Tuning an antibody Fv against Arabidopsis At4g17700

The starting design is an antibody Fv that sits across a helix and the neighbouring strands and loops of At4g17700, an uncharacterized protein from Arabidopsis thaliana. All structures and binding effects here are model predictions, and experiments might show otherwise.

Target: MEEYEFLVRVREAGGFDIEHLMDTKPSSCVIGCREFDNNDDYNAHIVLFARMGIHKYNMIQGTNLQLSCVEKYNYRSPRVYSAFYITLIAKDPDACNSLVTFQTRVVEEGFNMTKLSCNIARPKPGPQENAALPRHSVDLEPVDVFYKGSLPEWPPEDAFNDNI

Starting design: VH: EVQLVESGGGVVQPGRSLRLSCSASGFTFSDYAMSWVRQAPGKGLEWVAYISYDGSNTYYPDSVKGRFTISRDNSKNTLFLQMDSLRPEDTGVYFCAREWDYEYFDYWGQGTPVTVSS VL: DIQMTQSPSSLSASVGDRVTITCRASQDISNWLTWYQQTPGKAPKLLIYDASNLQTGVPSRFSGSGSGTDYTFTISSLQPEDIATYYCQQYYNLPYTFGQGTKLQIT

Structure prediction before any mutation:
């Protein structure tokens, strides 16, 4: 299968639930599916990105969802950016601590730049909404644009490398 | 700063060939996929060629497939478009564009004009 | 091939007006859409990617929205420097295709 054809199938599936496509992946495609492992130092970025997606959703929707755990993530790391499709479980304190499966897409732009953007942040749609999922159209400001206090401690720089 | 400079445009007769070049600077050229996009006089934009960062994948629309060949020399930071069997409808300004790997074009050159007429 | 249809083909508005341009795809493109600005005699400039994300350095008066087949580009308060032709482009599938352009003039 040509690389472009595979990428279109990933887009048609919405990017989050692509495990069934991985047996057809061309060797030239830099795409991976990972179960989340709390003991892996490289996963500190994924937790940060998950919190950013939830924060963006809360700001826009006026909700108070809290990260409970990360379930899995898929990544695509061509040479100049990394896109992360993160599936996580959030807890809703305002709905009796009910659990919500939540999806967020976070992009890290440029190897020499720490620009992050989130372009999907939503509760996972039901089955009839899977076929060609529209991305949630939400602008994120970079963290350093709206944050005026001391920045939180970031994971080590090598944890953001896309050596996978 | 990212710079893309096209050259090699000119006036040629139908059926002839022309080779365009695009010199890149201000970024690591070998990390980026590249495309050529053209614009006929007073008309809109038309994508005409794609090449992956290492040159291993190329794609063309049907309007130019078999006549145009995109290539790159990463050691010289240069993108090329070989245009064979040129037709009057190939007339336009040709832009090279840096792209986000099968996605959108974030930087464009200023273009080089190509005129195909008898 | 995915056809992109822009509306209107041209329009005139006054400084300070809200301007809206639409782009319709011949099939669902799932927000894989850009908006470009091309001033006369110059190369296109990226304004918006992924249908709604503002490129770095682009003024906040520009915005994009939409989903599925129908997309909208908005200038909230038109400025004199916004005289240009605006193009949408889909990148859902090859070939990449552009709308025919909308020429914006200021009265």
């Amino acid at each position: 299968m040509e690389e472009y054809e595979f990428l279109v199938r990933v887009r048609e599936a919405g990017g989050f639930d692509i495990e069934h496509l991985m047996d057809t992946k061309p060797s030239s495609c830099v795409i991976g599916c990972r179960e989340f492992d709390n003991n892996d130092d490289y996963n500190a970025h994924i937790v940060l990105f998950a919190r950013m997606g939830i924060h963006k959703y809360n700001m826009i929707q006026g909700t108070n969802l809290q990260l409970s755990c990360v379930e899995k993530y898929n990544y695509r790391s061509p040479r100049v950016y990394s896109a992360f499709y993160i599936t996580l479980i959030a807890k809703d304190p305002d709905a009796c601590n009910s659990l919500v499966t939540f999806q967020t897409r976070v992009v890290e732009e440029g190897f020499n730049m720490t620009k992050l953007s989130c372009n999907i942040a939503r509760p996972k749609p039901g089955p009839q909404e899977n076929a060609a999922l529209p991305r949630h159209s939400v602008d994120l400001e970079p963290v350093d644009v709206f944050y005026k206090g001391s920045l939180p401690e970031w994971p080590p720089e090598d944890a953001f490398n896309d050596n996978i | 700063e990212v710079q893309l400079v096209e050259s090699g445009g000119g006036v040629v007769q139908p059926g002839r060939s022309l080779r365009l070049s695009c010199s890149a600077s201000g970024f690591t050229f070998s990390d980026y996929a590249m495309s050529w996009v053209r614009q006929a006089p007073g008309k809109g934009l038309e994508w005409v060629a794609y090449i992956s960062y290492d040159g291993s994948n190329t794609y063309y629309p049907d309007s130019v497939k078999g006549r145009f060949t995109i290539s790159r020399d990463n050691s010289k930071n240069t993108l090329f478009l070989q245009m064979d069997s040129l037709r009057p409808e190939d007339t336009g300004v040709y832009f090279c564009a840096r792209e986000w790997d099968y996605e959108y074009f974030d930087y464009w050159g200023q273009g080089t004009p190509v005129t195909v007429s008898s | 091939d995915i056809q992109m249809t822009q509306s209107p083909s041209s329009l005139s508005a006054s400084v300070g007006d809200r301007v809206t341009i639409t782009c319709r795809a011949s099939q669902d493109i799932s927000n894989w859409l850009t908006w470009y600005q091309q001033t006369p005699g110059k190369a296109p400039k990226l304004l918006i990617y992924d249908a709604s994300n503002l490129q770095t350095g682009v003024p906040s008066r520009f915005s994009g929205s939409g989903s599925g087949t129908d997309y909208t580009f908005t200038i909230s308060s038109l400025q004199p420097e916004d005289i240009a032709t605006y193009y949408c482009q889909q990148y859902y599938n090859l070939p990449y295709t552009f709308g025919q352009g909308t020429k914006l003039q200021i009265t």

Numbering is sequential along each chain. On the target's helix, heavy-chain Y102 lies against E3, Y4 and L7, while heavy-chain Y59 and light-chain L94 also meet Y4. Target R11 rests against light-chain W32 and hydrogen-bonds to the backbones of both CDR3 loops. Nearby, heavy-chain D31 and D101 form salt bridges with target R79 and R76, respectively.

1. Is the effect of light-chain W32->Y/L94->W on affinity positive, negative, or null? Result: probably negative, by prediction. The original residues hold target R11 and Y4, respectively. One swap shrinks a ring and the other adds bulk, but the mutant has no reliable pose to show which matters. The starting design remains the incumbent, the best so far.

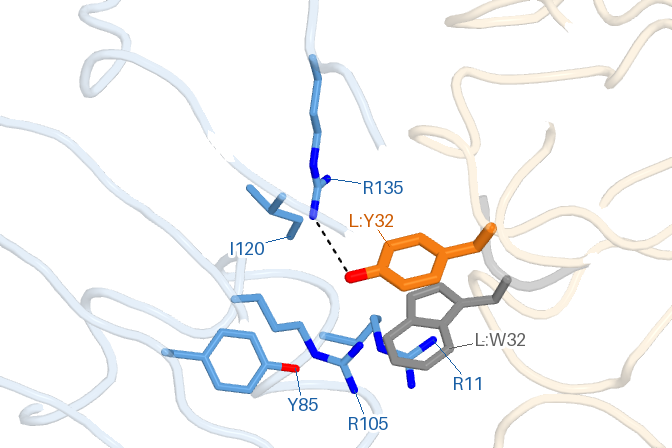
Light-chain W32->Y near target R11, Y85 and R105, with the old side chain gray, the new one orange and target residues blue. These views use one predicted model apiece and draw its polar contacts as dashes; some don't hold up in repeat predictions, and the text doesn't count them.

2. Should heavy-chain Y59->R/light-chain W32->Y be avoided? Result: yes, predicted binding drops. Arginine replaces the CDR-H2 ring that lies against target Y4 with a flexible, charged side chain. Lost aromatic packing is a possible cause, though the pose is uncertain and the neighbour of target R11 changes too.

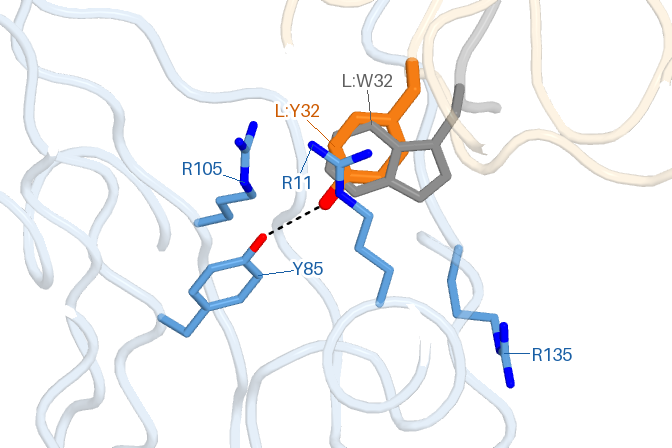
Light-chain W32->Y beside target R11, Y85, R105 and R135.

3. What does heavy-chain Y59->W/light-chain W32->Y do to affinity for the target? Result: lowers it sharply in the model. Again no dependable pose emerges. Keeping an aromatic at heavy-chain 59 does not rescue the pair, so perhaps size matters beside target Y4. Each mutant so far alters partners of both target Y4 and R11, leaving the blame unassigned.

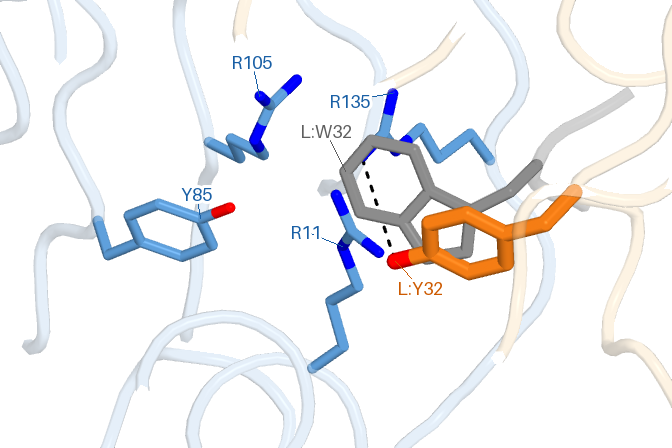
Light-chain W32->Y with target R11 and R105 nearby.

4. If heavy-chain S52->K/P61->A/light-chain N31->S were made, would binding suffer? Result: no, it is predicted to improve. None of the old residues holds the target steadily. The new CDR-H2 lysine forms a salt bridge with target E3 and hydrogen-bonds to the backbone of target S28, while light-chain Y92 gains packing against target R11. Lysine's reach and charge offer a plausible explanation, since the other new residues make no lasting contact, but it is not tested alone. All three swaps carry forward.

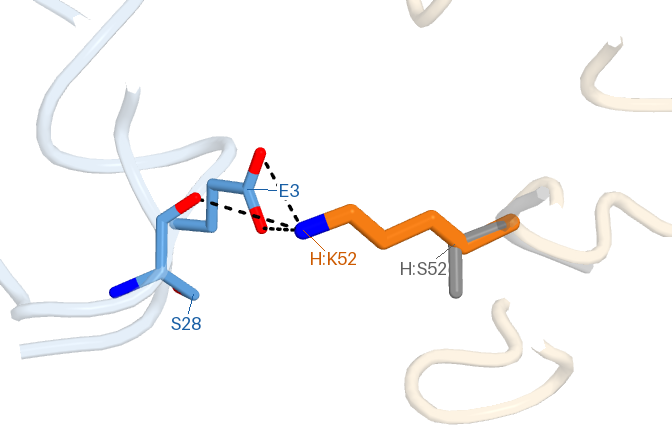
Heavy-chain S52->K with target E3 and S28.

5. Is the heavy-chain K52->Y/light-chain Y92->D mutant a stronger or weaker binder than the incumbent? Result: far weaker, as computed. The swaps remove the charge paired with target E3 and the ring lying against target R11. Aspartate might seem a natural partner for arginine, but this mutant cannot be placed reliably, and either loss could be responsible.

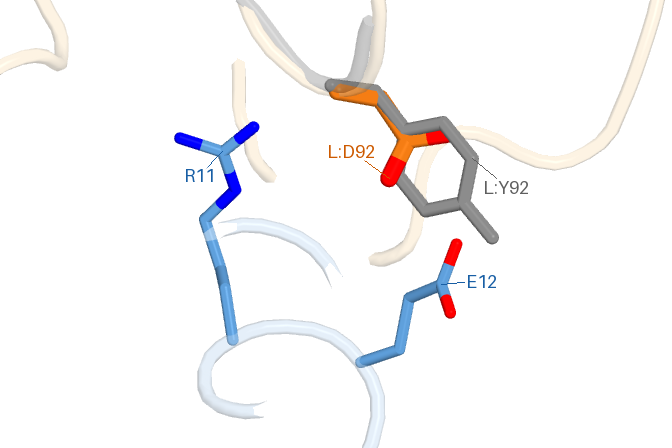
Light-chain Y92->D near target R11 and E12, with the old binder laid onto the new pose.

6. Is the effect of light-chain S31->N/W32->Y on affinity positive, negative, or null? Result: null in the prediction. Asparagine adds a hydrogen bond to the backbone of target N119. Tyrosine keeps the packing against target R11 and trades contact with R105 for a hydrogen bond to Y85. However, light-chain D50 and T56 lose their polar links to the target, so gains and losses may cancel. The incumbent stays.

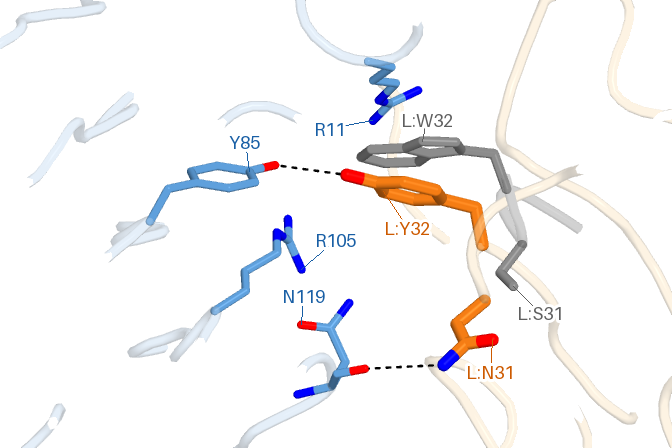
Light-chain S31->N/W32->Y among target R11, Y85, R105 and N119.

7. Should heavy-chain W100->R/light-chain S30->Y/W32->Y be avoided? Result: no, it boosts predicted binding. In CDR-H3, arginine preserves tryptophan's packing against target V80 and Y81 and turns the contact with E109 into a salt bridge, as suits a long side chain with a charged tip. Light-chain Y30 reaches target E12, where serine had no stable contact, and light-chain Y32 still meets target R11. The pose also shifts, with heavy-chain E103 pairing with target R76 instead of R105. The credit belongs to the set, which becomes the incumbent.

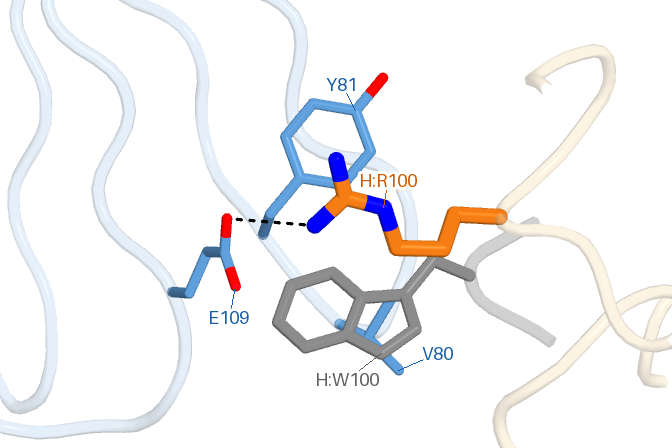
Heavy-chain W100->R with target V80, Y81 and E109.

8. What does heavy-chain Y32->W/D54->E do to affinity? Result: leaves it about unchanged in the model. Tryptophan lies against target V80 as tyrosine did, and the longer glutamate reaches target R79 for a new salt bridge. Heavy-chain N57 loses its hydrogen bond to target E3, which may offset that gain. The incumbent stands.

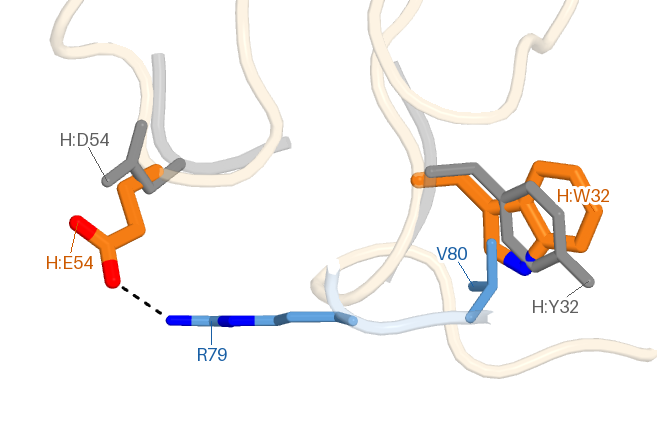
Heavy-chain Y32->W/D54->E beside target R79 and V80.

9. If light-chain D28->G/Y30->R/N53->T were made, would binding suffer? Result: no, it is expected to hold steady. Arginine exchanges tyrosine's packing for hydrogen bonds to the target backbone at R11, E12, N130 and L133. Glycine makes no lasting contact, and threonine only grazes the target. Heavy-chain Y102 and E103 lose their bonds to target E3 and R76, suggesting an even trade. The mutant is set aside.

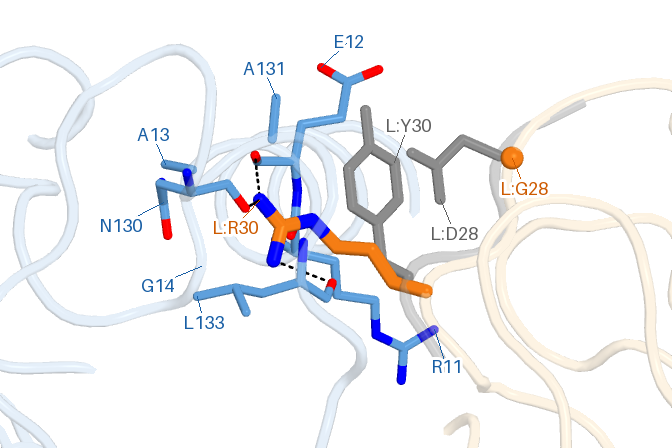
Light-chain D28->G/Y30->R near target R11, E12, N130 and L133.

10. Is the heavy-chain E103->D/light-chain N53->H mutant a stronger or weaker binder than the incumbent? Result: neither, it is predicted to be on par. The shorter aspartate gives up the salt bridge to target R76 and only brushes Y81. Histidine engages target H136 and D139, whereas asparagine hardly reached the surface. A CDR-L2 gain may therefore mask a CDR-H3 loss, and neither swap is kept.

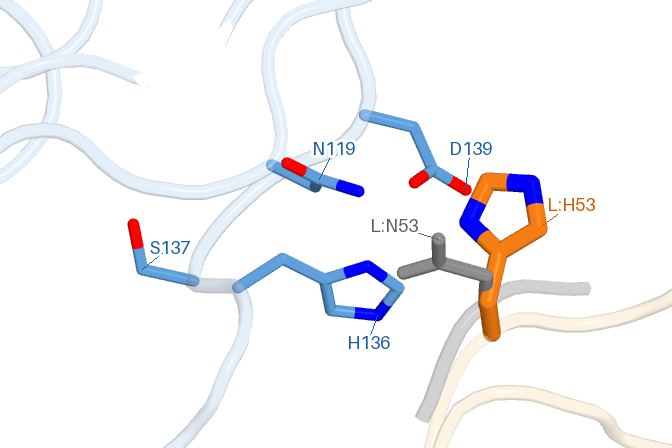
Light-chain N53->H with target H136 and D139.

11. Is the effect of light-chain Y30->R/N53->T on affinity positive, negative, or null? Result: null, as computed, so the incumbent remains. Arginine keeps the packing against target E12 and bonds to its backbone, while threonine skims target K115. Light-chain Y49 gains a hydrogen bond to target E109 as heavy-chain N57 loses its bond to E3. Comparison with mutant 9 suggests that light-chain D28->G matters little.

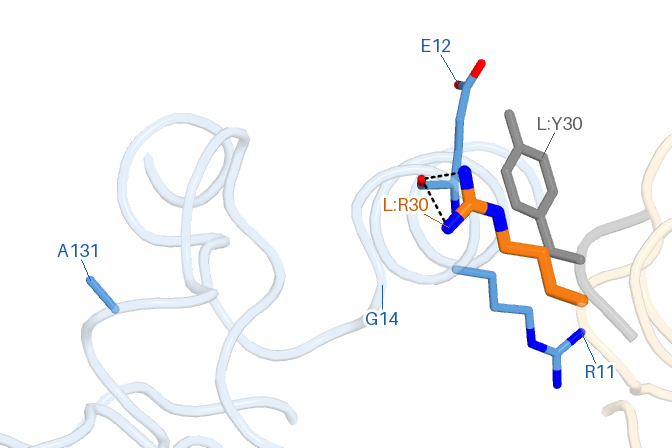
Light-chain Y30->R beside target R11, E12 and A131.

12. Should heavy-chain Y104->W/light-chain Y30->R/N53->T be avoided? Result: not necessarily; it is neutral for predicted binding. Arginine again lies against target E12, now bonding to the backbone of R11, and threonine stays clear. Neither ring at heavy-chain 104 holds the target, which may be why adding this swap to mutant 11 changes little. Nothing carries forward.

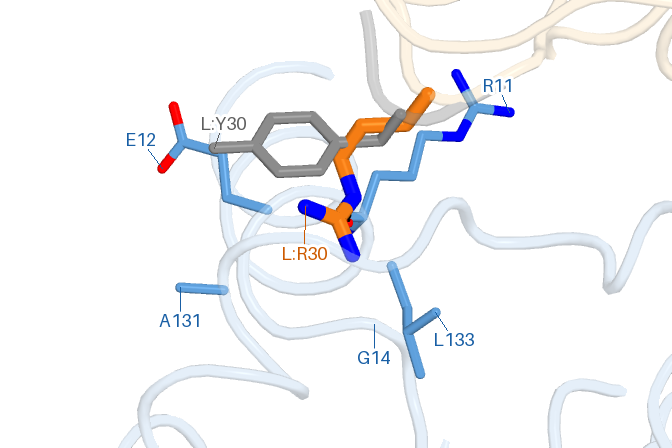
Light-chain Y30->R near target R11, E12 and L133.

13. What does heavy-chain Y32->W/D54->E/T58->K/light-chain N53->T do to affinity? Result: raises it slightly in the model. Tryptophan retains the contact with target V80, glutamate only grazes R79, and neither lysine nor threonine engages steadily. Target R79 gains a hydrogen bond to the backbone of heavy-chain S30 but loses its salt bridge with heavy-chain D31. These contacts do not explain the small gain. The mutant becomes the incumbent.

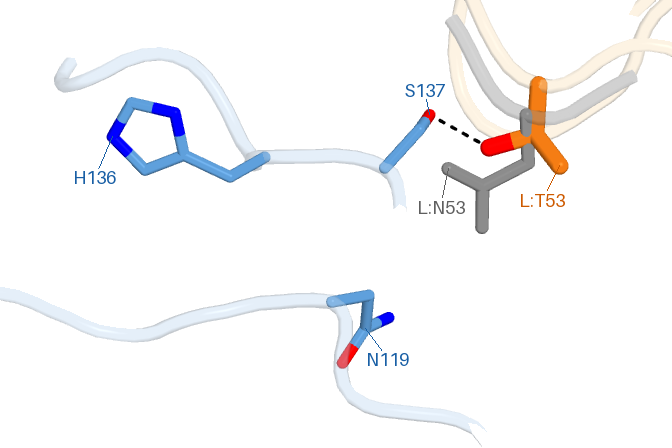
Light-chain N53->T near target N119, H136 and S137.

14. If light-chain S31->L were made, would binding suffer? Result: no, predicted binding would hold steady. Leucine settles against target P134 and R135, which serine only brushes, and light-chain Y30 picks up target A131. Extra contact with this loop apparently adds little, and serine stays.

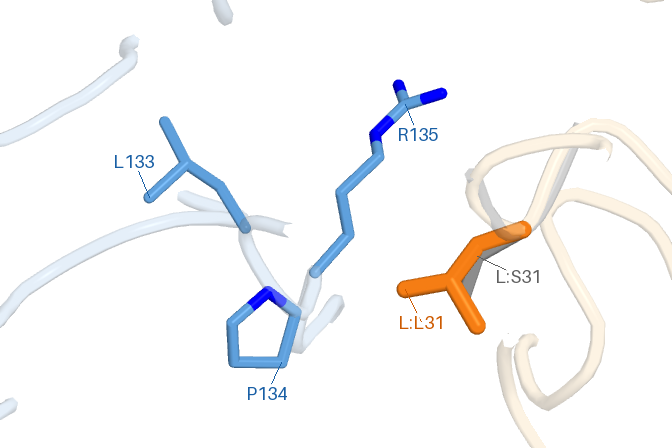
Light-chain S31->L with target L133, P134 and R135.

The overall best is mutant 13, which also carries the swaps of mutants 4 and 7. It is predicted to bind far better than the start, with moderate confidence in its modelled interface.

Final design: VH: EVQLVESGGGVVQPGRSLRLSCSASGFTFSDWAMSWVRQAPGKGLEWVAYIKYEGSNKYYADSVKGRFTISRDNSKNTLFLQMDSLRPEDTGVYFCARERDYEYFDYWGQGTPVTVSS VL: DIQMTQSPSSLSASVGDRVTITCRASQDIYSYLTWYQQTPGKAPKLLIYDASTLQTGVPSRFSGSGSGTDYTFTISSLQPEDIATYYCQQYYNLPYTFGQGTKLQIT

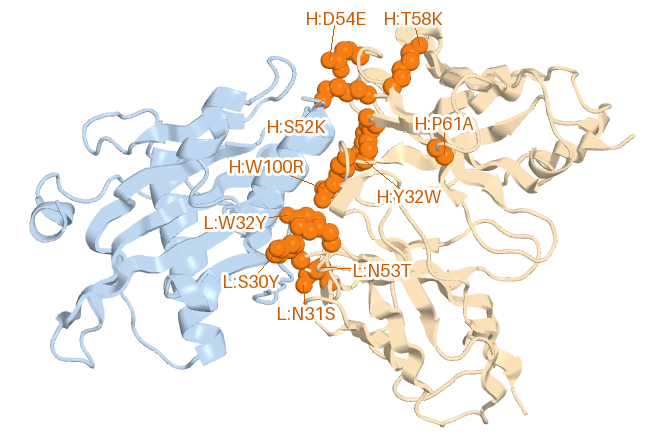
The final complex, with the target pale blue, the binder pale orange and side chains that differ from the start as orange spheres.

What does this target want? Along its helix, the predictions favor aromatic and hydrophobic cover: heavy-chain Y59 and Y102 and light-chain L94 around target Y4, and light-chain Y32 and Y92 against target R11, which also bonds to the CDR3 backbones. They favor long, complementary charges too, with heavy-chain K52 facing target E3, heavy-chain R100 facing E109, and heavy-chain E103 facing R11 and R76, although none is tested alone. Tyrosine or tryptophan serves at heavy-chain 32 beside target V80, and tyrosine or arginine at light-chain 30 beside target E12.

The predictions argue against changing the partners of target Y4 and R11 together, and against giving up both heavy-chain K52 and light-chain Y92. Added contacts along target N130 to D139 bring no clear predicted gain, so each new bond is best weighed against what the rest of the interface loses.